A methionine on a helix, flanked by acidic residues and sharing the site with a small glycine-rich loop, marked the surface addressed on nucleoid-associated protein GbCGDNIH1_0260. The binder was a nanobody, and both chains are numbered sequentially rather than by an antibody scheme. All structures and effects on binding came from computation, not experiment.

Target: MKNLAGLMKQASQMQAKMGEMQAKLETVEAEGSAGAGMVTVTLNGKGDLRRLHIDPKLADPAETEMLEDLIVAAHNDAKKKIETMAAEEMQKVTGGLNLPAGMKLPF

Starting nanobody: EVQLVESGGGLVQPGGSLRLSCAASGRISNIKIMGWYRQAPGKGRELVAGIIVKIGGTGYADSVKGRFTISRDNAKNTLYLQMNSLRPEDTAVYYCAFARSGLTGTNPDEWDYWGQGTLVTVSS

Predicted starting complex, target first:
Amino acid sequence: MKNLAGLMKQASQMQAKMGEMQAKLETVEAEGSAGAGMVTVTLNGKGDLRRLHIDPKLADPAETEMLEDLIVAAHNDAKKKIETMAAEEMQKVTGGLNLPAGMKLPF
Amino acid sequence: EVQLVESGGGLVQPGGSLRLSCAASGRISNIKIMGWYRQAPGKGRELVAGIIVKIGGTGYADSVKGRFTISRDNAKNTLYLQMNSLRPEDTAVYYCAFARSGLTGTNPDEWDYWGQGTLVTVSS
């Protein structure tokens, strides 16, 4: 088998797997919460905000700063879960590359 | 240094009740949210109830809704957890926690003050 033909096949297979990973990340979701469930946020694997739920007990015009804080906390909670999921998906794609210690992919 | 101290844990039969208390060992100011965590054997810490001090709003994990009630004494910064209809799966070490910021989700590292825990055992 020619070295050039083998390298082109490997590059094409990697590109296809990266496309599959990106499509998968769009559909996976994680939920974060704050205030013991009074605020919840759902993000997808690309970090898009898909849903926000706010308990009506937080709908107080005099206390909007507290609601803002809880939304941020719920978002950050969801973001940590999504980052873990995304790292796992990246490992599935790159696990056959055996990257040298300290080297990381640009994405 | 201020520490939180839990009390009220113990052994109780299924269907029984316990009331946990949490008090500060010194003066604490600017507490925005208070909560109860529990840690069952072999599991991570789970936030089971929370109260937002200024609004009085409360939240509960689904596993304890309708059975547990969080409350506080406004004058003393004392936090309570009334636990009714206890089940064996409620067996855990219960911790109180206070936070000075509403930027606290479920991660235990986001809370500023912690108690040392009180054991609740629900067994026949």
């Amino acid at each position: 088998m020619k070295n050039l033909a083998g390298l082109m096949k490997q590059a094409s297979q990697m590109q296809a797997k990266m496309g599959e990973m990106q499509a998968k990340l769009e559909t996976v979701e994680a939920e974060g919460s704050a205030g013991a469930g009074m605020v919840t946020v759902t993000l997808n694997g690309k970090g898009d905000l898909r849903r926000l739920h706010i308990d009506p007990k937080l709908a107080d015009p005099a206390e909007t700063e507290m609601l803002e804080d809880l939304i941020v906390a719920a978002h950050n909670d969801a973001k940590k879960k999504i980052e873990t999921m995304a790292a796992e998906e990246m490992q599935k794609v790159t696990g056959g590359l055996n990257l040298p210690a300290g080297m990381k992919l640009p994405f | 240094e201020v520490q939180l101290v839990e009390s009220g844990g113990g052994l109780v039969q299924p269907g029984g009740s316990l009331r946990l208390s949490c008090a500060a060992s010194g003066r604490i100011s600017n507490i925005k949210i208070m909560g109860w965590y529990r840690q069952a054997p072999g599991k991570g810490r789970e936030l089971v109830a929370g109260i937002i001090v200024k609004i009085g709003g409360t939240g509960y994990a689904d596993s304890v809704k309708g059975r547990f009630t969080i409350s506080r004494d406004n004058a003393k910064n004392t936090l309570y957890l009334q636990m009714n209809s206890l089940r064996p799966e409620d067996t855990a070490v219960y911790y109180c926690a206070f936070a000075r910021s509403g930027l606290t989700g479920t991660n235990p590292d986001e809370w500023d003050y912690w108690g040392q825990g009180t054991l609740v055992t629900v067994s026949s």

Initially, the nanobody's Lys32 and Ile52 touched that methionine, target Met66. Its Lys54 formed a salt bridge with target Glu63, and its Tyr60 shared a backbone hydrogen bond with target Ala36. Each candidate mutated the incumbent, the best nanobody so far.

## Candidate 1

Leucine 103 to asparagine and threonine 104 to alanine, both in CDR3, gave a large predicted loss. Leu103 had rested against target Asp69 and Val72. Removing that nonpolar contact may have mattered, but no reliable complex emerged to examine.

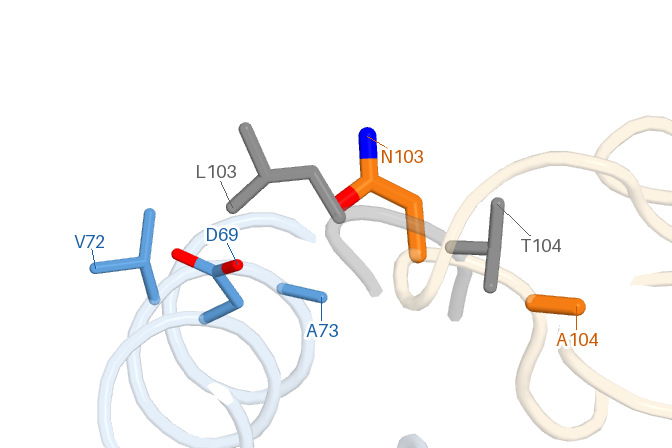
Mutations to Asn103 and Ala104 near target Asp69, Val72 and Ala73, with old side chains gray, new ones orange and target residues blue. Throughout, dashed lines are the polar contacts of just the one model drawn; some don't hold up in repeat predictions, and the text doesn't count them.

## Candidate 2

With glycine 50 to phenylalanine in CDR2 and glycine 102 to tyrosine in CDR3, the prediction fell far behind. The glycines had grazed target Ala36 and the Met66 helix, respectively. The model could not place this candidate confidently, perhaps because the rings lacked room.

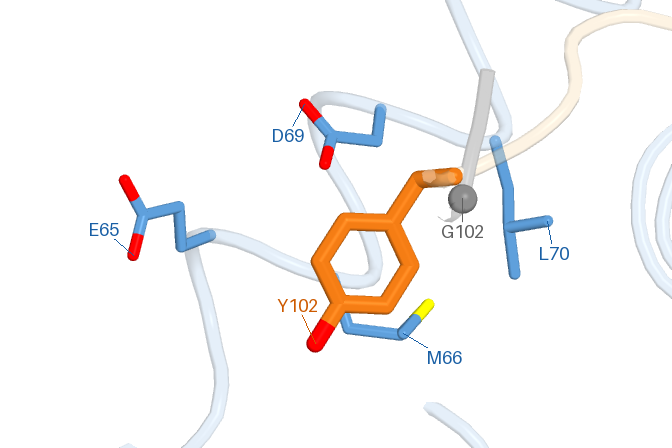
The Tyr102 mutation, overlaid on the incumbent's pose, near target Met66, Asp69 and Leu70.

## Candidate 3

Glycine 102 to isoleucine and threonine 104 to alanine left the prediction about level. In a shifted pose, Ile102 met target Met66 and Leu70, and both new residues made backbone hydrogen bonds to the target's Gly35 loop. The nanobody's Tyr60 bond and earlier Met66 contacts disappeared, possibly cancelling the benefit.

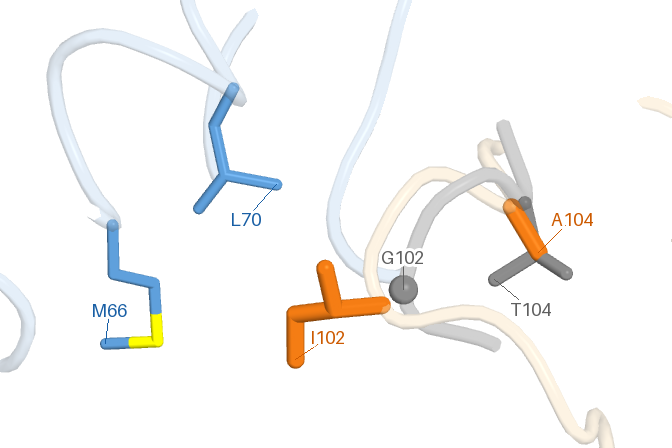
Mutations to Ile102 and Ala104 near target Met66 and Leu70, with the old binder overlaid on the new pose.

## Candidate 4

Isoleucine 33 to valine, glycine 102 to leucine, leucine 103 to valine and glycine 105 to arginine came out far behind in the prediction. Gly105 had skimmed target Ser33, Ala34 and Ala73, where arginine might have been crowded, but the binding arrangement was too uncertain to tell.

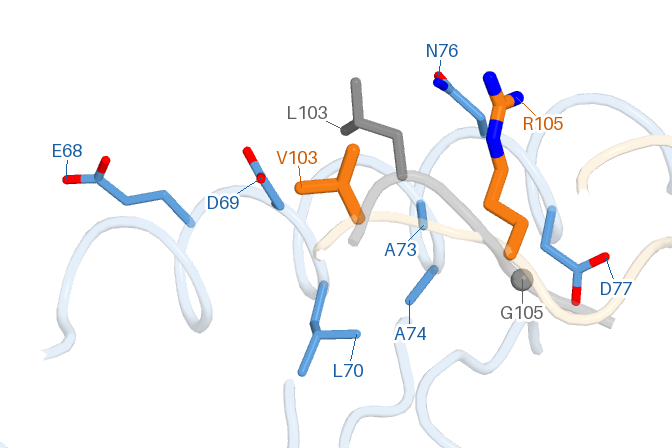
Mutations to Val103 and Arg105, overlaid on the incumbent's pose, near target Asp69, Ala73 and Asp77.

## Candidate 5

Little changed in the prediction with isoleucine 52 to leucine, glycine 57 to histidine, glycine 102 to leucine and threonine 106 to isoleucine. The pose moved, His57 hydrogen-bonded to the backbone of target Lys57, and Leu102 reached target Gly35 and Met66. Losing the nanobody's Lys54 salt bridge may have offset these additions.

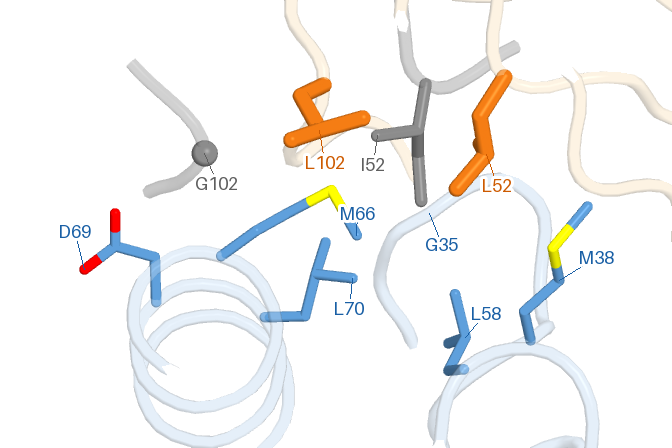
Mutations to Leu52 and Leu102 near target Gly35, Met38 and Met66.

## Candidate 6

Isoleucine 33 to histidine, isoleucine 55 to tyrosine, glycine 59 to leucine and threonine 104 to methionine produced a large predicted loss. Ile55 had leaned on target Glu63, while Gly59 and Thr104 bordered the target's small loop. Added bulk was a plausible cause, though no dependable structure resulted.

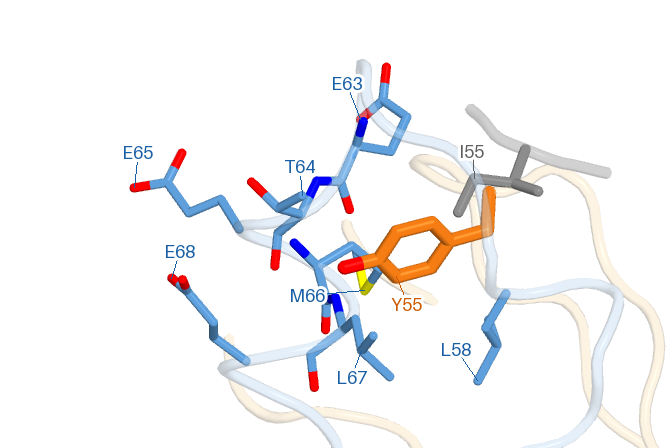
The Tyr55 mutation, overlaid on the incumbent's pose, near target Leu58, Glu63 and Met66.

## Candidate 7

Glycine 57 to alanine and threonine 106 to valine brought a predicted gain, making this the incumbent. In CDR2, Ala57 added a contact with target Lys57. In CDR3, valine lacked threonine's hydroxyl and gave up the hydrogen bond to target Asp77, while Gly102 gained a backbone bond to target Asp69. The threonine's bond was evidently dispensable.

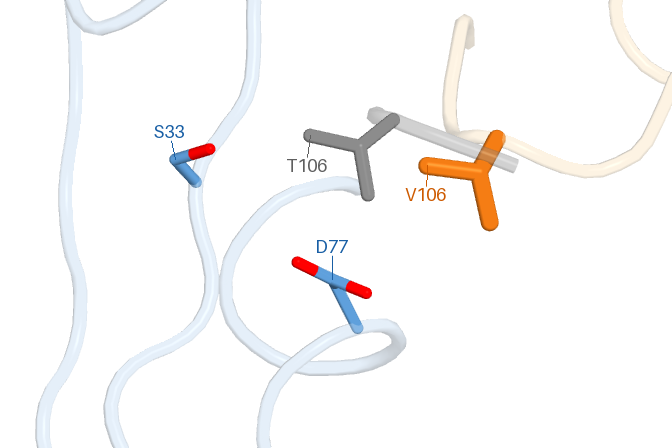
The Val106 mutation near target Ser33 and Asp77.

## Candidate 8

Isoleucine 52 to methionine and leucine 103 to tyrosine finished far behind in the prediction. Met52 exchanged target Leu58 for Leu70, and Tyr103 hydrogen-bonded to target Asp69 as the nanobody's Gly102 lost its bond there. These trades did not explain so large a drop.

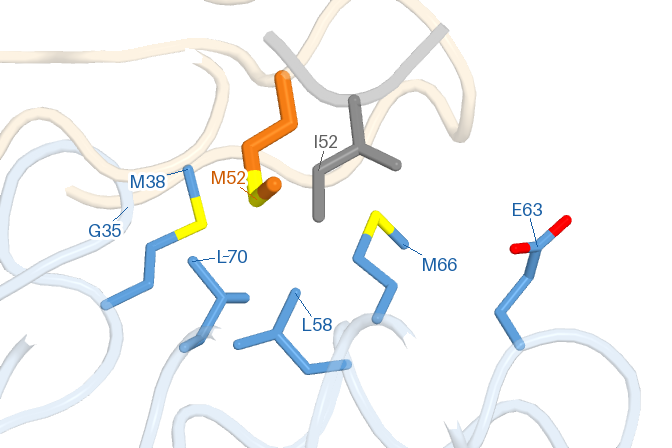
The Met52 mutation near target Met38, Met66 and Leu70.

## Candidate 9

Glycine 102 to isoleucine and threonine 104 to alanine, now alongside Ala57 and Val106, came out ahead in the prediction and were kept. The pose shifted again, setting Ile102 against the hydrophobic target residues Met66 and Leu70. Its backbone bonded to target Gly35, and that of Ala104 to Gly35 and Ala36. The same pair had been neutral earlier, so its value apparently depended on the surrounding sequence.

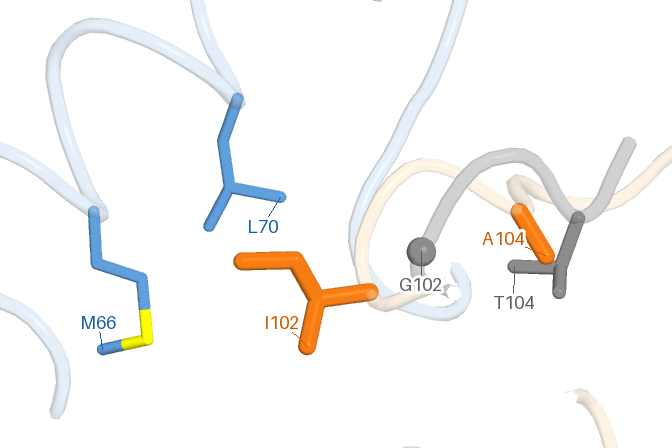
Mutations to Ile102 and Ala104 near target Met66 and Leu70, with the old binder overlaid on the new pose.

## Candidate 10

Trimming isoleucine 55 to alanine, isoleucine 102 to valine, leucine 103 to glycine and valine 106 to alanine caused a large predicted loss. The backbone bonds survived, but side-chain packing with target Glu63, Asp69, Ala73 and Ser33 faded. The smaller residues probably buried too little surface.

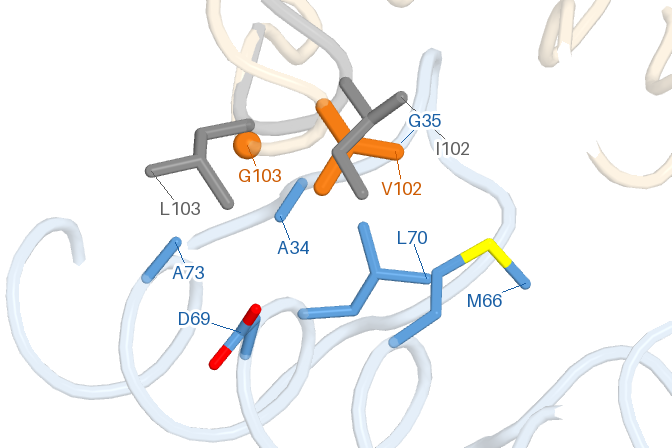
Mutations to Val102 and Gly103 near target Met66, Asp69, Leu70 and Ala73.

## Candidate 11

Threonine 58 to glutamate and tryptophan 111 to phenylalanine made no appreciable predicted difference. Glu58 kept a backbone bond to target Lys57 without forming a salt bridge. Phe111 lost target Ala36, which the nanobody's Ile33 picked up, perhaps in compensation.

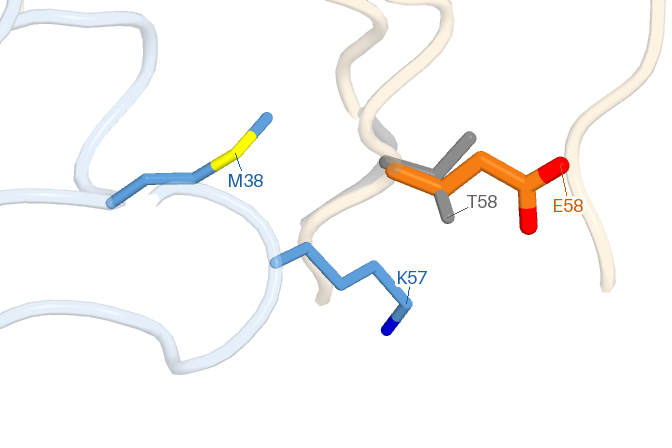
The Glu58 mutation near target Met38 and Lys57.

## Candidate 12

Asparagine 30 to serine, leucine 103 to asparagine, valine 106 to tyrosine and glutamate 110 to glutamine yielded a predicted gain, and all were carried forward. Glu110 had placed negative charge near target Asp77, whereas neutral Gln110 hydrogen-bonded to it. Tyr106 extended its reach beyond target Ser33 to Gly37 and Thr40. Asn103 kept target Ala73 but released Asp69, and Ser30 made no lasting contact. Charge relief and broader packing were both plausible contributors.

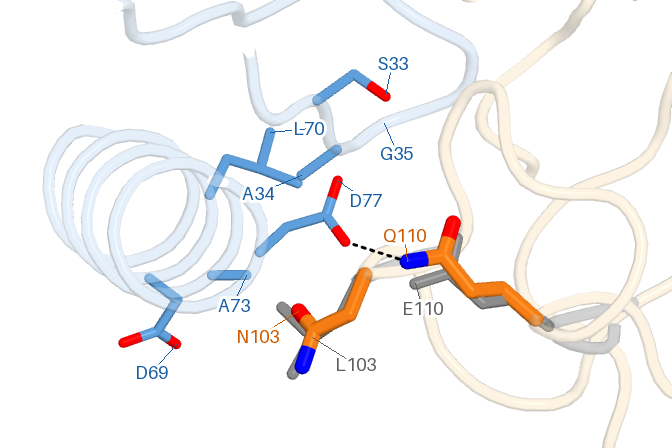
Mutations to Asn103 and Gln110 near target Asp69, Ala73 and Asp77.

## Candidate 13

Isoleucine 51 to valine, glycine 59 to tyrosine, isoleucine 102 to threonine and glycine 105 to proline dropped far behind in the prediction. No trustworthy complex was found. Polar threonine may have suited target Met66 and Leu70 poorly, or proline may have distorted CDR3 beside the target's loop.

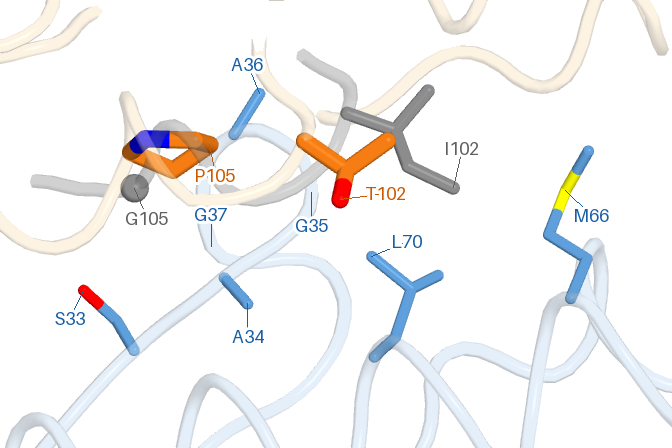
Mutations to Thr102 and Pro105, overlaid on the incumbent's pose, near target Gly35, Met66 and Leu70.

## Candidate 14

For isoleucine 52 to valine with glycine 59 to leucine, the result was a predicted loss. Leu59 gained packing against target Met38, but the shorter Val52 no longer reached target Met66, and the nanobody's Ile33 left target Ala36.

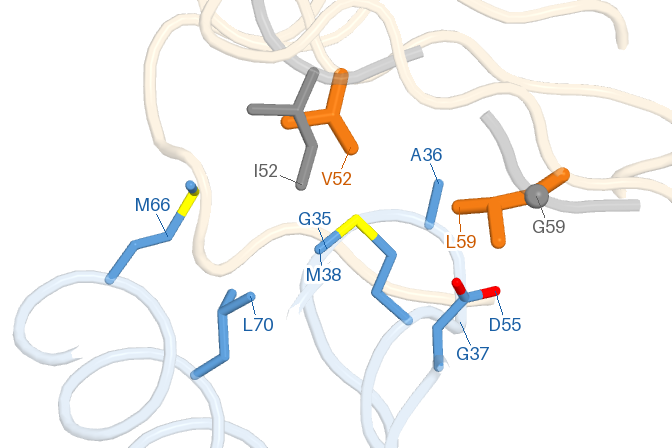
Mutations to Val52 and Leu59 near target Ala36, Met38 and Met66.

## Candidate 15

Isoleucine 33 to valine with glycine 59 to leucine came out behind in the prediction. Val33, in CDR1, lost target Gly35. Leu59 again met target Met38, while the nanobody's Ile52, Lys54 and Ile102 all left target Met66. The shared leucine was therefore suspect, although never tested alone.

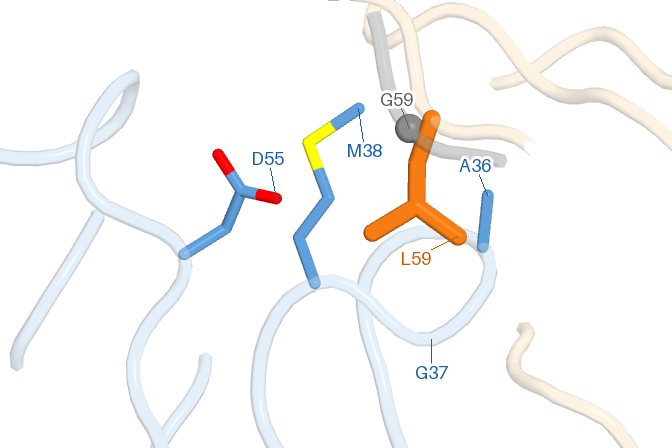
The Leu59 mutation near target Ala36, Met38 and Asp55.

## Candidate 16

Lysine 54 to leucine and threonine 58 to phenylalanine, both in CDR2, led to a large predicted loss. Leucine could not replace the salt bridge to target Glu63, and phenylalanine added bulk near target Met38. The candidate's placement was too doubtful to separate these explanations.

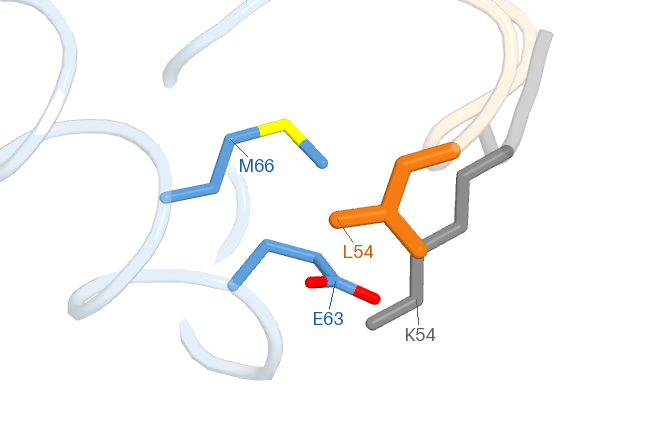
The Leu54 mutation, overlaid on the incumbent's pose, near target Glu63 and Met66.

## Candidate 17

Isoleucine 51 to lysine and isoleucine 55 to tryptophan trailed the incumbent in the prediction. Lys51 remained marginal to the interface, while Trp55 added target Leu58 and Leu67. The ring may have displaced its neighbors, since the nanobody's Lys54 salt bridge broke and its Ile52 left target Met66.

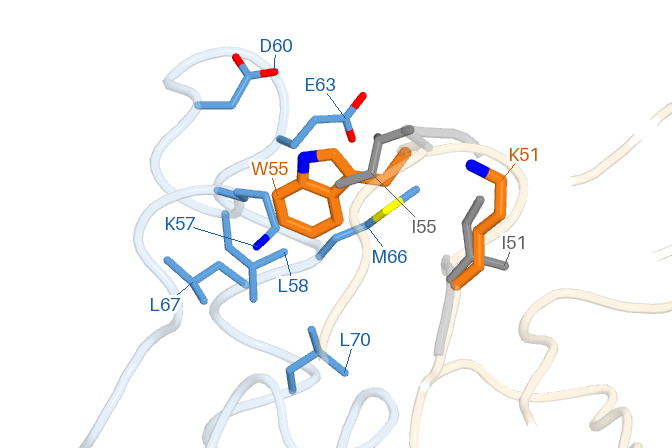
Mutations to Trp55 and Lys51 near target Leu58, Glu63, Met66 and Leu67.

## Candidate 18

Isoleucine 55 to valine, threonine 58 to arginine, glycine 105 to methionine and tyrosine 106 to glycine incurred a large predicted loss. The complex was poorly defined. Glycine removed the ring covering target Ser33, Gly37 and Thr40, and Met105 might have crowded the target's loop.

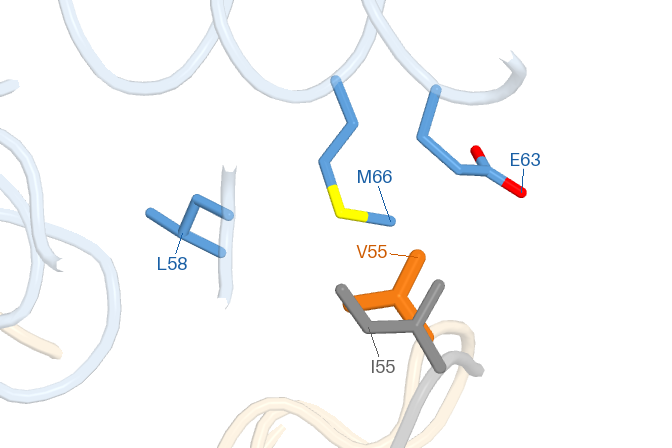
The Val55 mutation, overlaid on the incumbent's pose, near target Leu58, Glu63 and Met66.

## Candidate 19

Isoleucine 102 to leucine, alanine 104 to proline, tyrosine 106 to threonine and proline 108 to alanine came out behind in the prediction. Positions 102 and 104 kept their contacts, and 108 still had no steady partner. Thr106 added a hydrogen bond to target Ser33 but surrendered the tyrosine's packing, and the nanobody's Asn103 left target Ala73. Reduced coverage was a likely cost.

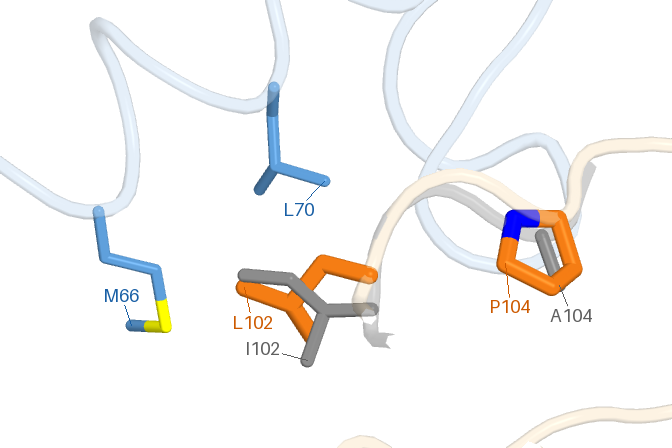
Mutations to Leu102 and Pro104 near target Met66 and Leu70.

## The resulting design

Candidate 12 was the best overall, with a large predicted gain over the start and a moderately confident modelled interface. It carried Ser30, Ala57, Ile102, Asn103, Ala104, Tyr106 and Gln110.

Final nanobody: EVQLVESGGGLVQPGGSLRLSCAASGRISSIKIMGWYRQAPGKGRELVAGIIVKIGATGYADSVKGRFTISRDNAKNTLYLQMNSLRPEDTAVYYCAFARSINAGYNPDQWDYWGQGTLVTVSS

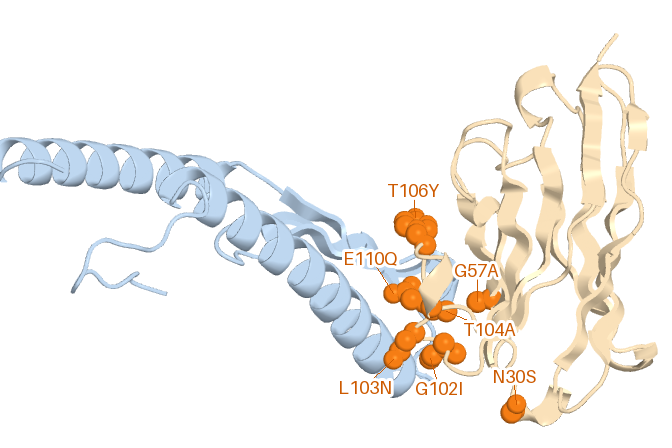
The final complex, with the target pale blue, the binder pale orange and side chains differing from the start as orange spheres.

## What the target wanted

The predictions favored CDR3 backbone hydrogen bonds to target Ser33, Gly35 and Ala36, with the nanobody's Ile33, Leu47 and Trp111 also touching that loop. They favored medium-sized aliphatic side chains at nanobody positions 52, 55 and 102 around target Met66, and a positive charge at 54 facing target Glu63. Further along CDR3, the preferred combination was a small residue at 104, an aromatic ring at 106 reaching target Thr40, and a neutral hydrogen-bonding side chain at 110 beside target Asp77.

The predictions disfavored replacing the nanobody's Gly59 or Gly105, placing large rings at its positions 55, 102 or 103, and shrinking several contact residues at once. Every candidate combined mutations, so these single-position preferences remained inferences.